Biochemist: Which surface of the target, an Mth938-like domain-containing protein from Archaeoglobales, does this nanobody cover?

The target sequence is: MRVESYSFGRIKINGKVYTNDVVVSQDRVINSSWWRKEGHNVHLEDIHEILNAKPEVVVFGTGSSGLMKVSKAVIDELKQRGIEVIQQPTSQAVQTFNRLVEEGKKVVLAAHLTC

The starting nanobody is: QVQLVESGGGLVQAGGSLRLSCAASGLTVSNNRMAWFRRAPGKEREFVAAIASITGDTYYADSVKGRFTISRDHAKNTVSLQMNSLRPEDTAVYYCAAQRRFYAGPYYDPESYDYWGQGTRVTVSA

Modelled complex:
């Protein structure tokens, strides 16, 4: 998988454009419409698909302005499973995801596309 | 074939310092989660410190926080444990461990680690 471009509200992955928040692994788009009850807060109920992917590392794209917050409970749960956590504004998160995929890592990008 | 070889153990007075080193072969310390565990006589292995593979985040047992520092050296392919303000209760055999297998579990659990060194003995005298 490769993120080819990102801009506010738009991400292109392997030739396909997505306009909702996404969860994508090194080998597939897991969720093309990643919805959270609190749009700028990631809670334990929001990460089941991330946990099921069993990645080495999760990269949270926190939006173009970095407004998405990842709760401490989520961070602690991932670390208890031996999953490393990176949080970055989405423009940077997509670059980190592409680099980790090129390095052969099992990585999940959970990207907020707007603010 | 993975090998982990610890060195730097010895006898030191309380309040002193030691630096342990773990030389790795068959794996790269920067691509794997690395940890130090210790075993005092008659006790089970106890978590000391770990360093995460990708982020480089460090974790410490409460009993050693502020006194011990884990680090890694990419060029030498080594992991080190700087131990300051040593106490008699730090007396143990110290083991280097590596996690190569994904999804192995939390950093503080010995069963999360696939490879182990033979250990280096640290004795802290009163």

Structural biologist: It covers a strand around target Glu84, the preceding helix end and nearby lysine-bearing loops. CDR2 lies against the strand, while CDR3 reaches the loops and helix. The structures are computed, and every effect on binding comes from calculation rather than experiment. Numbering runs sequentially along each chain, without an antibody scheme, and residues are the binder's unless I call them the target's.

Biochemist: Is binding preserved, improved or reduced following p.Arg33His with p.Tyr59Gln?

Structural biologist: Reduced, in the prediction. In CDR1, Arg33 only grazes target Gly82, whereas histidine rests against target Glu84. In CDR2, glutamine gives up most of Tyr59's contact with target Lys79, and losing an aromatic face against that lysine may outweigh the gain.

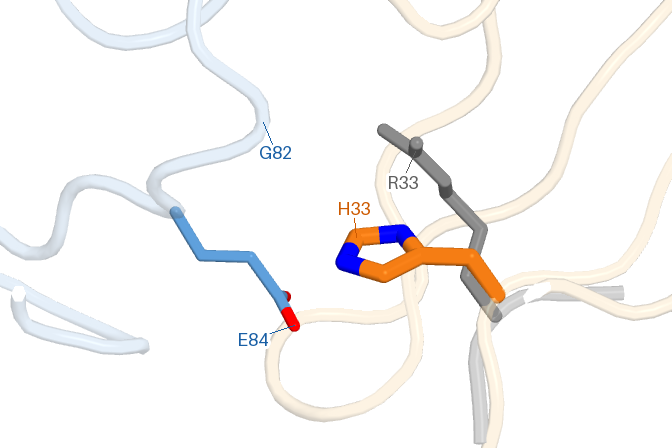
The p.Arg33His change beside target Gly82 and Glu84, with the old side chain gray, the new one orange and target residues blue. In every panel, a dashed line is a polar contact in that particular model; the text follows the consensus of the predictions, so the two can differ.

Biochemist: In the model, do p.Ala52Arg and p.Tyr103Asp tighten or loosen the complex?

Structural biologist: They loosen it greatly, leaving no reliable placement. Ala52 in CDR2 normally sits against target Glu84, and Tyr103 in CDR3 against target Lys54. Crowding by arginine or loss of the ring could be responsible.

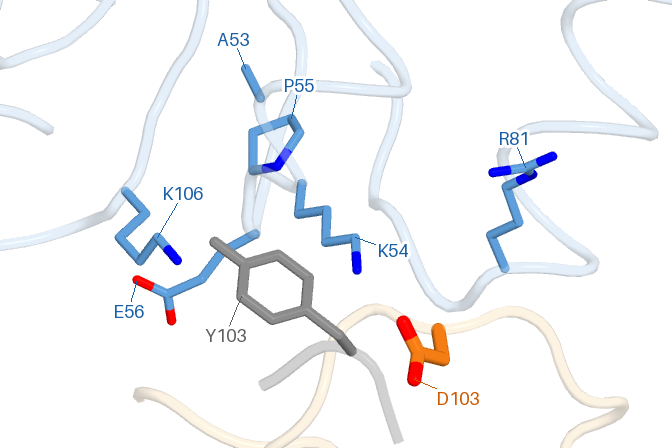
The p.Tyr103Asp change near target Lys54, Pro55 and Glu56.

Biochemist: Is p.Ile54Leu with p.Tyr103Ile expected to enhance or reduce affinity?

Structural biologist: It is expected to reduce it. Leucine in CDR2 keeps the backbone hydrogen bond to target Glu84 but trades target Lys105 for Leu100. Ile103 loses tyrosine's contact with target Lys54, and Pro106 leaves target Gln80, suggesting a less well-seated CDR3.

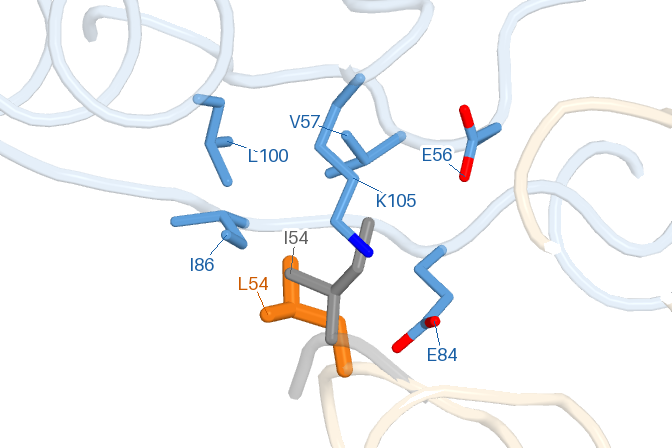
The p.Ile54Leu change among target Val57, Glu84, Leu100 and Lys105.

Biochemist: Are p.Ile54Ser and p.Phe102Asp likely to make the binder stickier?

Structural biologist: No, it is predicted to be far less sticky, with no dependable pose. Serine removes hydrocarbon that lies against target Val57, Glu84 and Lys105. In CDR3, Phe102 touches target Glu56 and Lys106, so aspartate might be repelled by that glutamate.

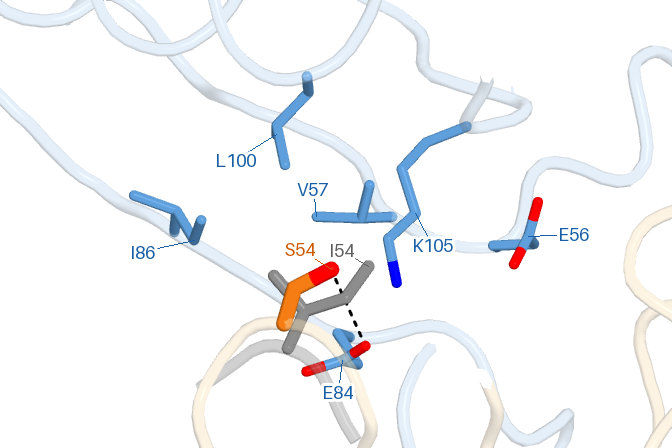
The p.Ile54Ser change with target Val57, Glu84 and Lys105.

Biochemist: Tell me whether p.Ile54Lys with p.Asp57Ser binds better or worse than the parent sequence.

Structural biologist: Far worse, by prediction, and its position on the target is uncertain. The new lysine would bring positive charge into a partly hydrophobic site beside target Lys105. Serine removes a CDR2 acid just within reach of target Lys79. Either could hurt.

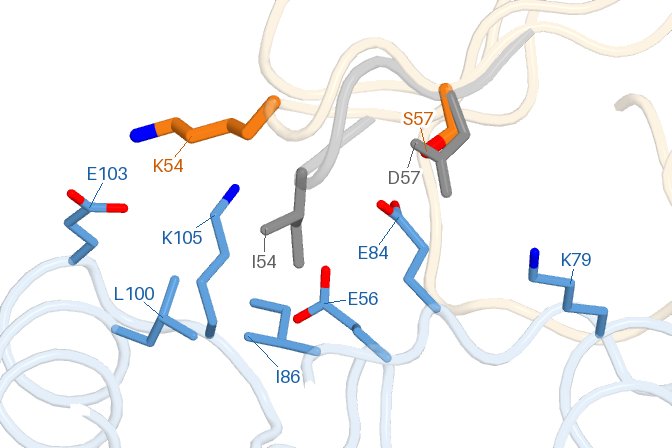
The p.Ile54Lys and p.Asp57Ser variant laid onto the parent's pose, near target Lys79, Glu84 and Lys105.

Biochemist: Do p.Ala52His and p.Pro106Asn preserve, improve or reduce binding?

Structural biologist: They sharply reduce predicted binding, and no trustworthy arrangement emerges. Histidine may be too bulky where alanine meets target Glu84, while asparagine replaces a proline that touches target Gln80 and may stiffen CDR3.

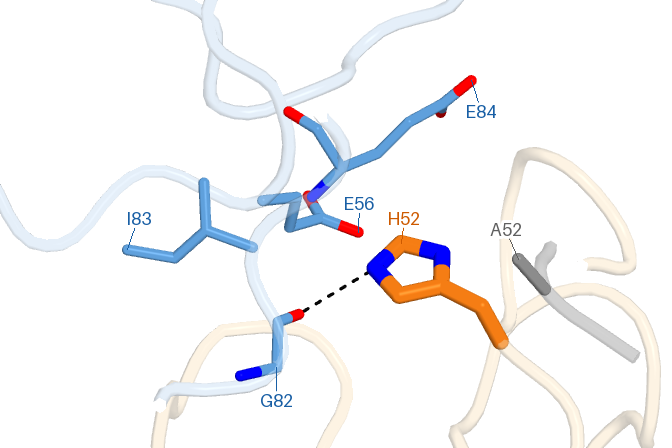
The p.Ala52His change beside target Gly82, Ile83 and Glu84.

Biochemist: Does p.Arg33Lys with p.Tyr59Arg tighten or loosen the modelled complex?

Structural biologist: It loosens it. Position 33 still only brushes target Gly82. Arg59 keeps contact with target Lys79 but puts two positive charges together, a plausible cost despite a new hydrogen bond from Ser53 to target Glu84.

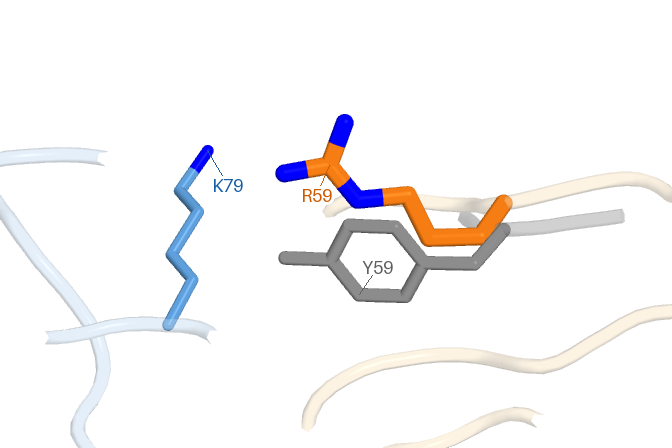
The p.Tyr59Arg change next to target Lys79.

Biochemist: Should we expect p.Asn32His with p.Phe102Gly to enhance or reduce affinity?

Structural biologist: Expect it to enhance affinity, so this variant becomes the parent sequence. Position 32 in CDR1 has no stable contact either way. Gly102 replaces ring contacts to target Glu56 and Lys106 with a backbone hydrogen bond to that glutamate. Ile54 gains target Leu100 and Arg101 bonds to the backbone of target Glu103, although Pro106 leaves target Gln80. Glycine may let the loop resettle, but neither change is isolated.

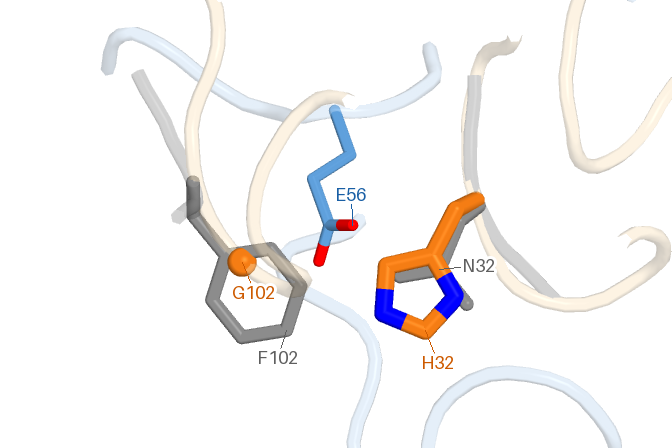
The p.Phe102Gly and p.Asn32His changes with target Glu56, the old binder laid onto the new pose.

Biochemist: Is the binder likely to be stickier with p.Thr55Asn and p.Asp57Glu?

Structural biologist: No, less sticky in the model. Asp57 now forms a salt bridge with target Lys79, which glutamate retains. Nearby in CDR2, Asn55 keeps the backbone bond to target Glu84 but loses threonine's additional hydrogen bond there and its contact with target Ile86. Threonine's hydroxyl and methyl seem suited to that double job.

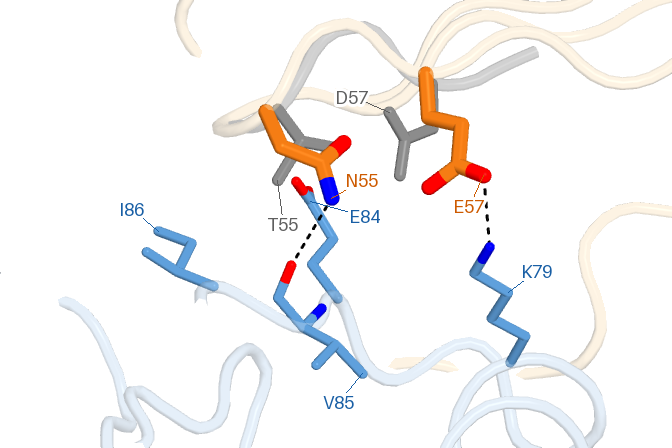
The p.Thr55Asn and p.Asp57Glu changes near target Lys79, Glu84 and Ile86.

Biochemist: Tell me whether p.Asn31Ser and p.Ile54Val leave binding better or worse.

Structural biologist: Better, as computed, and both carry forward. In CDR1, Ser31 turns a glancing contact with target Lys105 into a backbone hydrogen bond. Valine loses target Val57 but keeps target Glu84, Leu100 and Lys105, so a smaller beta-branched side chain appears sufficient.

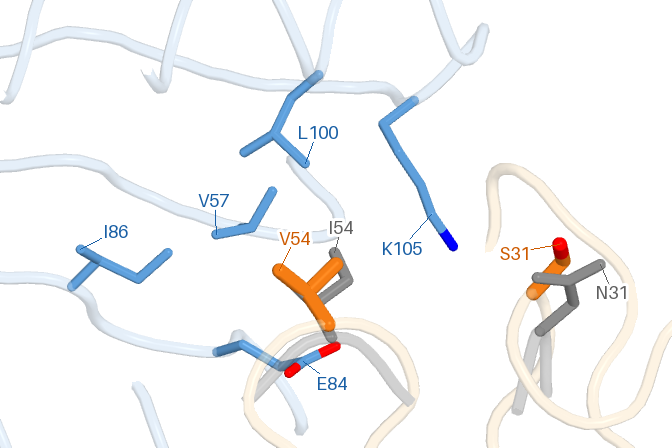
The p.Ile54Val and p.Asn31Ser changes with target Val57, Glu84, Leu100 and Lys105.

Biochemist: Is binding preserved, improved or reduced after p.Arg101Ile and p.Gly105Asn?

Structural biologist: Reduced, according to the model. CDR3 loses two hydrogen bonds to the target's backbone, from Arg101 to target Glu103 and from the Gly105 backbone to target Arg81. The replacements merely skim the surface, and an added bond from Ser53 to target Glu84 apparently cannot compensate.

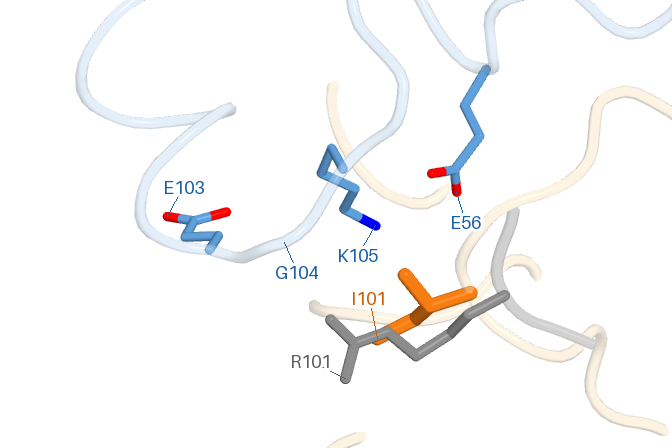
The p.Arg101Ile change beside target Glu103, Gly104 and Lys105.

Biochemist: Do p.Val54His and p.Arg101His tighten or loosen the computed complex?

Structural biologist: They loosen it markedly. His54 exchanges target Leu100 for Val57, and His101 bonds to target Lys105 instead of Glu103. Ser53 loses its bond to target Lys105 and Thr55 loses target Ile86, suggesting that CDR2 is disturbed.

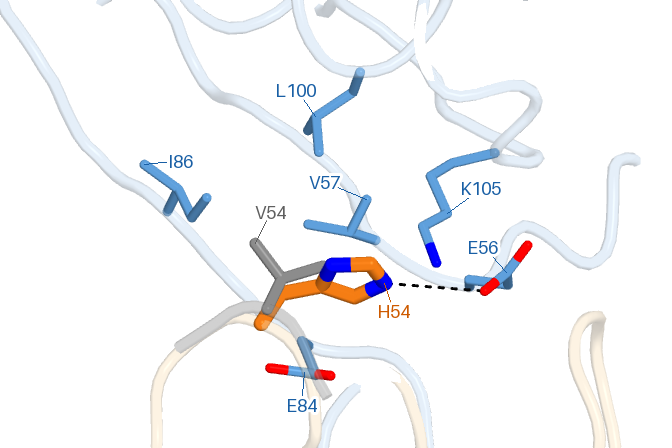
The p.Val54His change among target Val57, Glu84, Ile86 and Leu100.

Biochemist: Is p.Ala52Phe with p.Tyr108Arg expected to be affinity-enhancing or affinity-reducing?

Structural biologist: Expected to be reducing. Phe52 and Arg33 both gain contact with target Gly82, but Ser53 swaps its backbone bond to target Glu84 for a side-chain one, so the ring may displace CDR2. In CDR3, Arg108 loses tyrosine's faint touch on target Gln80.

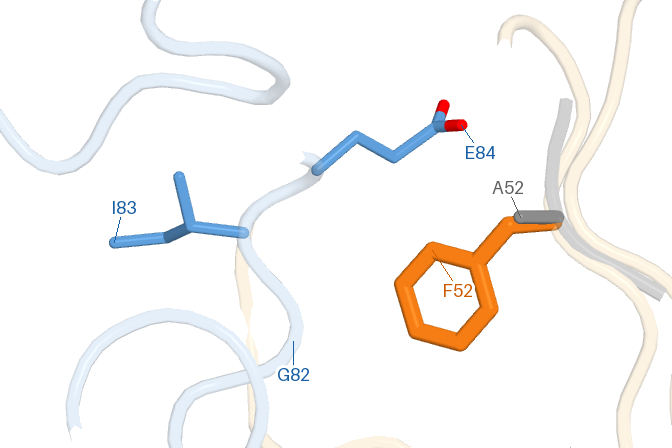
The p.Ala52Phe change with target Gly82, Ile83 and Glu84.

Biochemist: Would p.Gly102Pro and p.Tyr107Phe likely make it stickier?

Structural biologist: No, it is predicted to be much less sticky. Proline touches target Lys106 but lacks the amide hydrogen that glycine can offer target Glu56. That bond disappears, along with Asp57's salt bridge and Arg101's bond to target Glu103, although Arg33 gains one to target Gly82. Position 107 grazes target Lys79 either way, making proline the likelier cause.

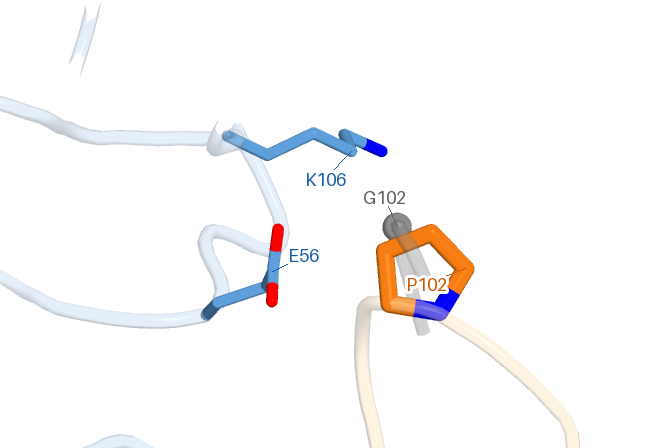
The p.Gly102Pro change near target Glu56 and Lys106.

Biochemist: Tell me whether p.Arg101Lys with p.Tyr107Pro binds better or worse than the parent sequence.

Structural biologist: Neither; predicted binding is about equal, and the parent stays. Lys101 loses the bond to target Glu103, while Pro107 makes only marginal contacts around target Lys79. Arginine's bond therefore seems dispensable, unless proline offsets its loss.

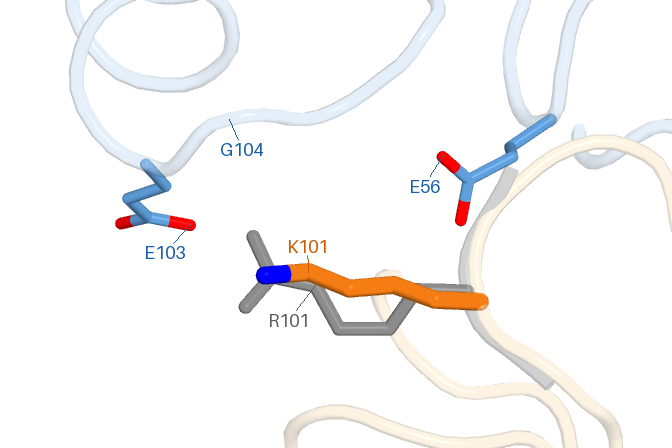
The p.Arg101Lys change beside target Glu56, Glu103 and Gly104.

Biochemist: Following p.Ser53Asn and p.Gly105Asp, is binding preserved, improved or reduced?

Structural biologist: The prediction is reduced binding. Asn53 adds a hydrogen bond to target Glu56, but Ser31 loses its bond to target Lys105. Like asparagine earlier, Asp105 forfeits the backbone bond to target Arg81, perhaps because that geometry needs glycine's flexibility.

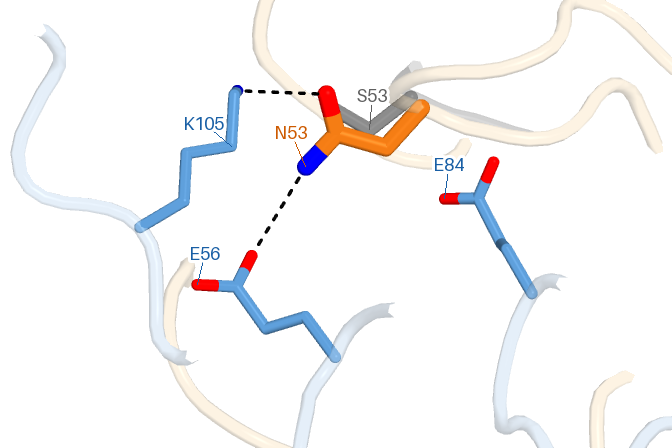
The p.Ser53Asn change with target Glu56, Glu84 and Lys105.

Biochemist: In the model, does p.Ser53Ala with p.Gln99Gly tighten or loosen the complex?

Structural biologist: It tightens it, giving a new parent sequence. Alanine loses the hydroxyl's bond to target Lys105 but keeps the backbone bond to target Glu84. Position 99 in CDR3 has no lasting contact before or after. Elsewhere, Arg33 bonds to the backbone of target Gly82, and Tyr103 settles against target Lys54 and bonds to the backbone of target Arg81, while Arg101 releases target Glu103. The benefit looks indirect and could stem from either change.

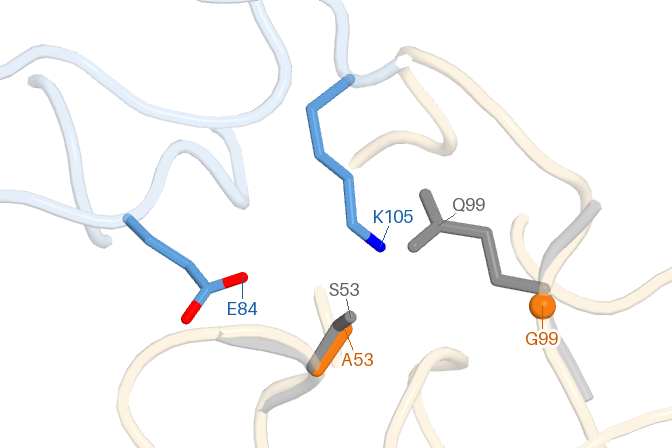
The p.Ser53Ala and p.Gln99Gly changes with target Glu84 and Lys105.

Biochemist: Are p.Val54Trp and p.Tyr108Gln expected to enhance or reduce affinity?

Structural biologist: They are expected to reduce it greatly. Tryptophan keeps the backbone bond and reaches target Ile86, Arg99 and Glu103, but no longer nestles against target Glu84 and Lys105, so it is probably too large for valine's niche. Gln108 also loses the light contact with target Gln80.

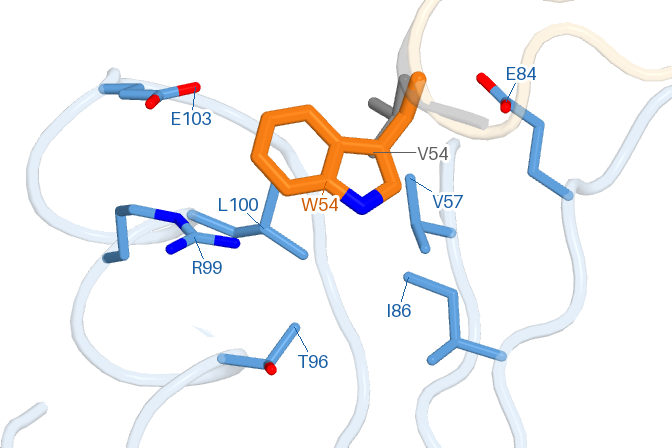
The p.Val54Trp change among target Glu84, Ile86, Arg99, Leu100 and Glu103.

Biochemist: Which sequence is best overall?

Structural biologist: The one combining p.Asn31Ser, p.Asn32His, p.Ser53Ala, p.Ile54Val, p.Gln99Gly and p.Phe102Gly. It is predicted to bind far better than the start, with a confidently modelled interface.

Its sequence is: QVQLVESGGGLVQAGGSLRLSCAASGLTVSSHRMAWFRRAPGKEREFVAAIAAVTGDTYYADSVKGRFTISRDHAKNTVSLQMNSLRPEDTAVYYCAAGRRGYAGPYYDPESYDYWGQGTRVTVSA

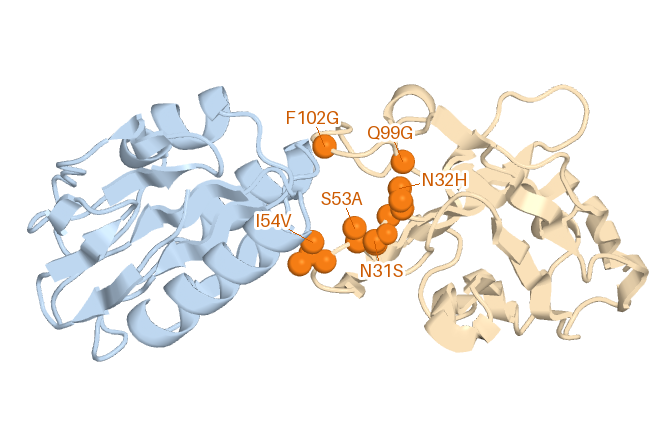
The whole final complex, with the target pale blue, the binder pale orange and side chains that differ from the start as orange spheres.

Biochemist: What does this target want from a binder?

Structural biologist: The predictions favor a compact CDR2 around target Glu84: alanine at 52, then backbone hydrogen bonds from Ala53, Val54 and Thr55. Position 54 suits a modest, beta-branched hydrophobic side chain against target Leu100 and Lys105. Threonine at 55 adds a hydroxyl bond and contact with target Ile86, and an acid at 57 pairs with target Lys79.

Around that core, they favor Gly102 offering its backbone to target Glu56, and Tyr103 lying against target Lys54, Pro55 and Ile83 while bonding to target Arg81. CDR1 contributes through Ser31 to target Lys105 and Arg33 to target Gly82.

They disfavor bulk at 52, large rings or polar side chains at 54, positive charge at 59, proline at 102, and replacing Tyr103 or Gly105. Because every variant pairs two changes, each preference for a single position remains an inference.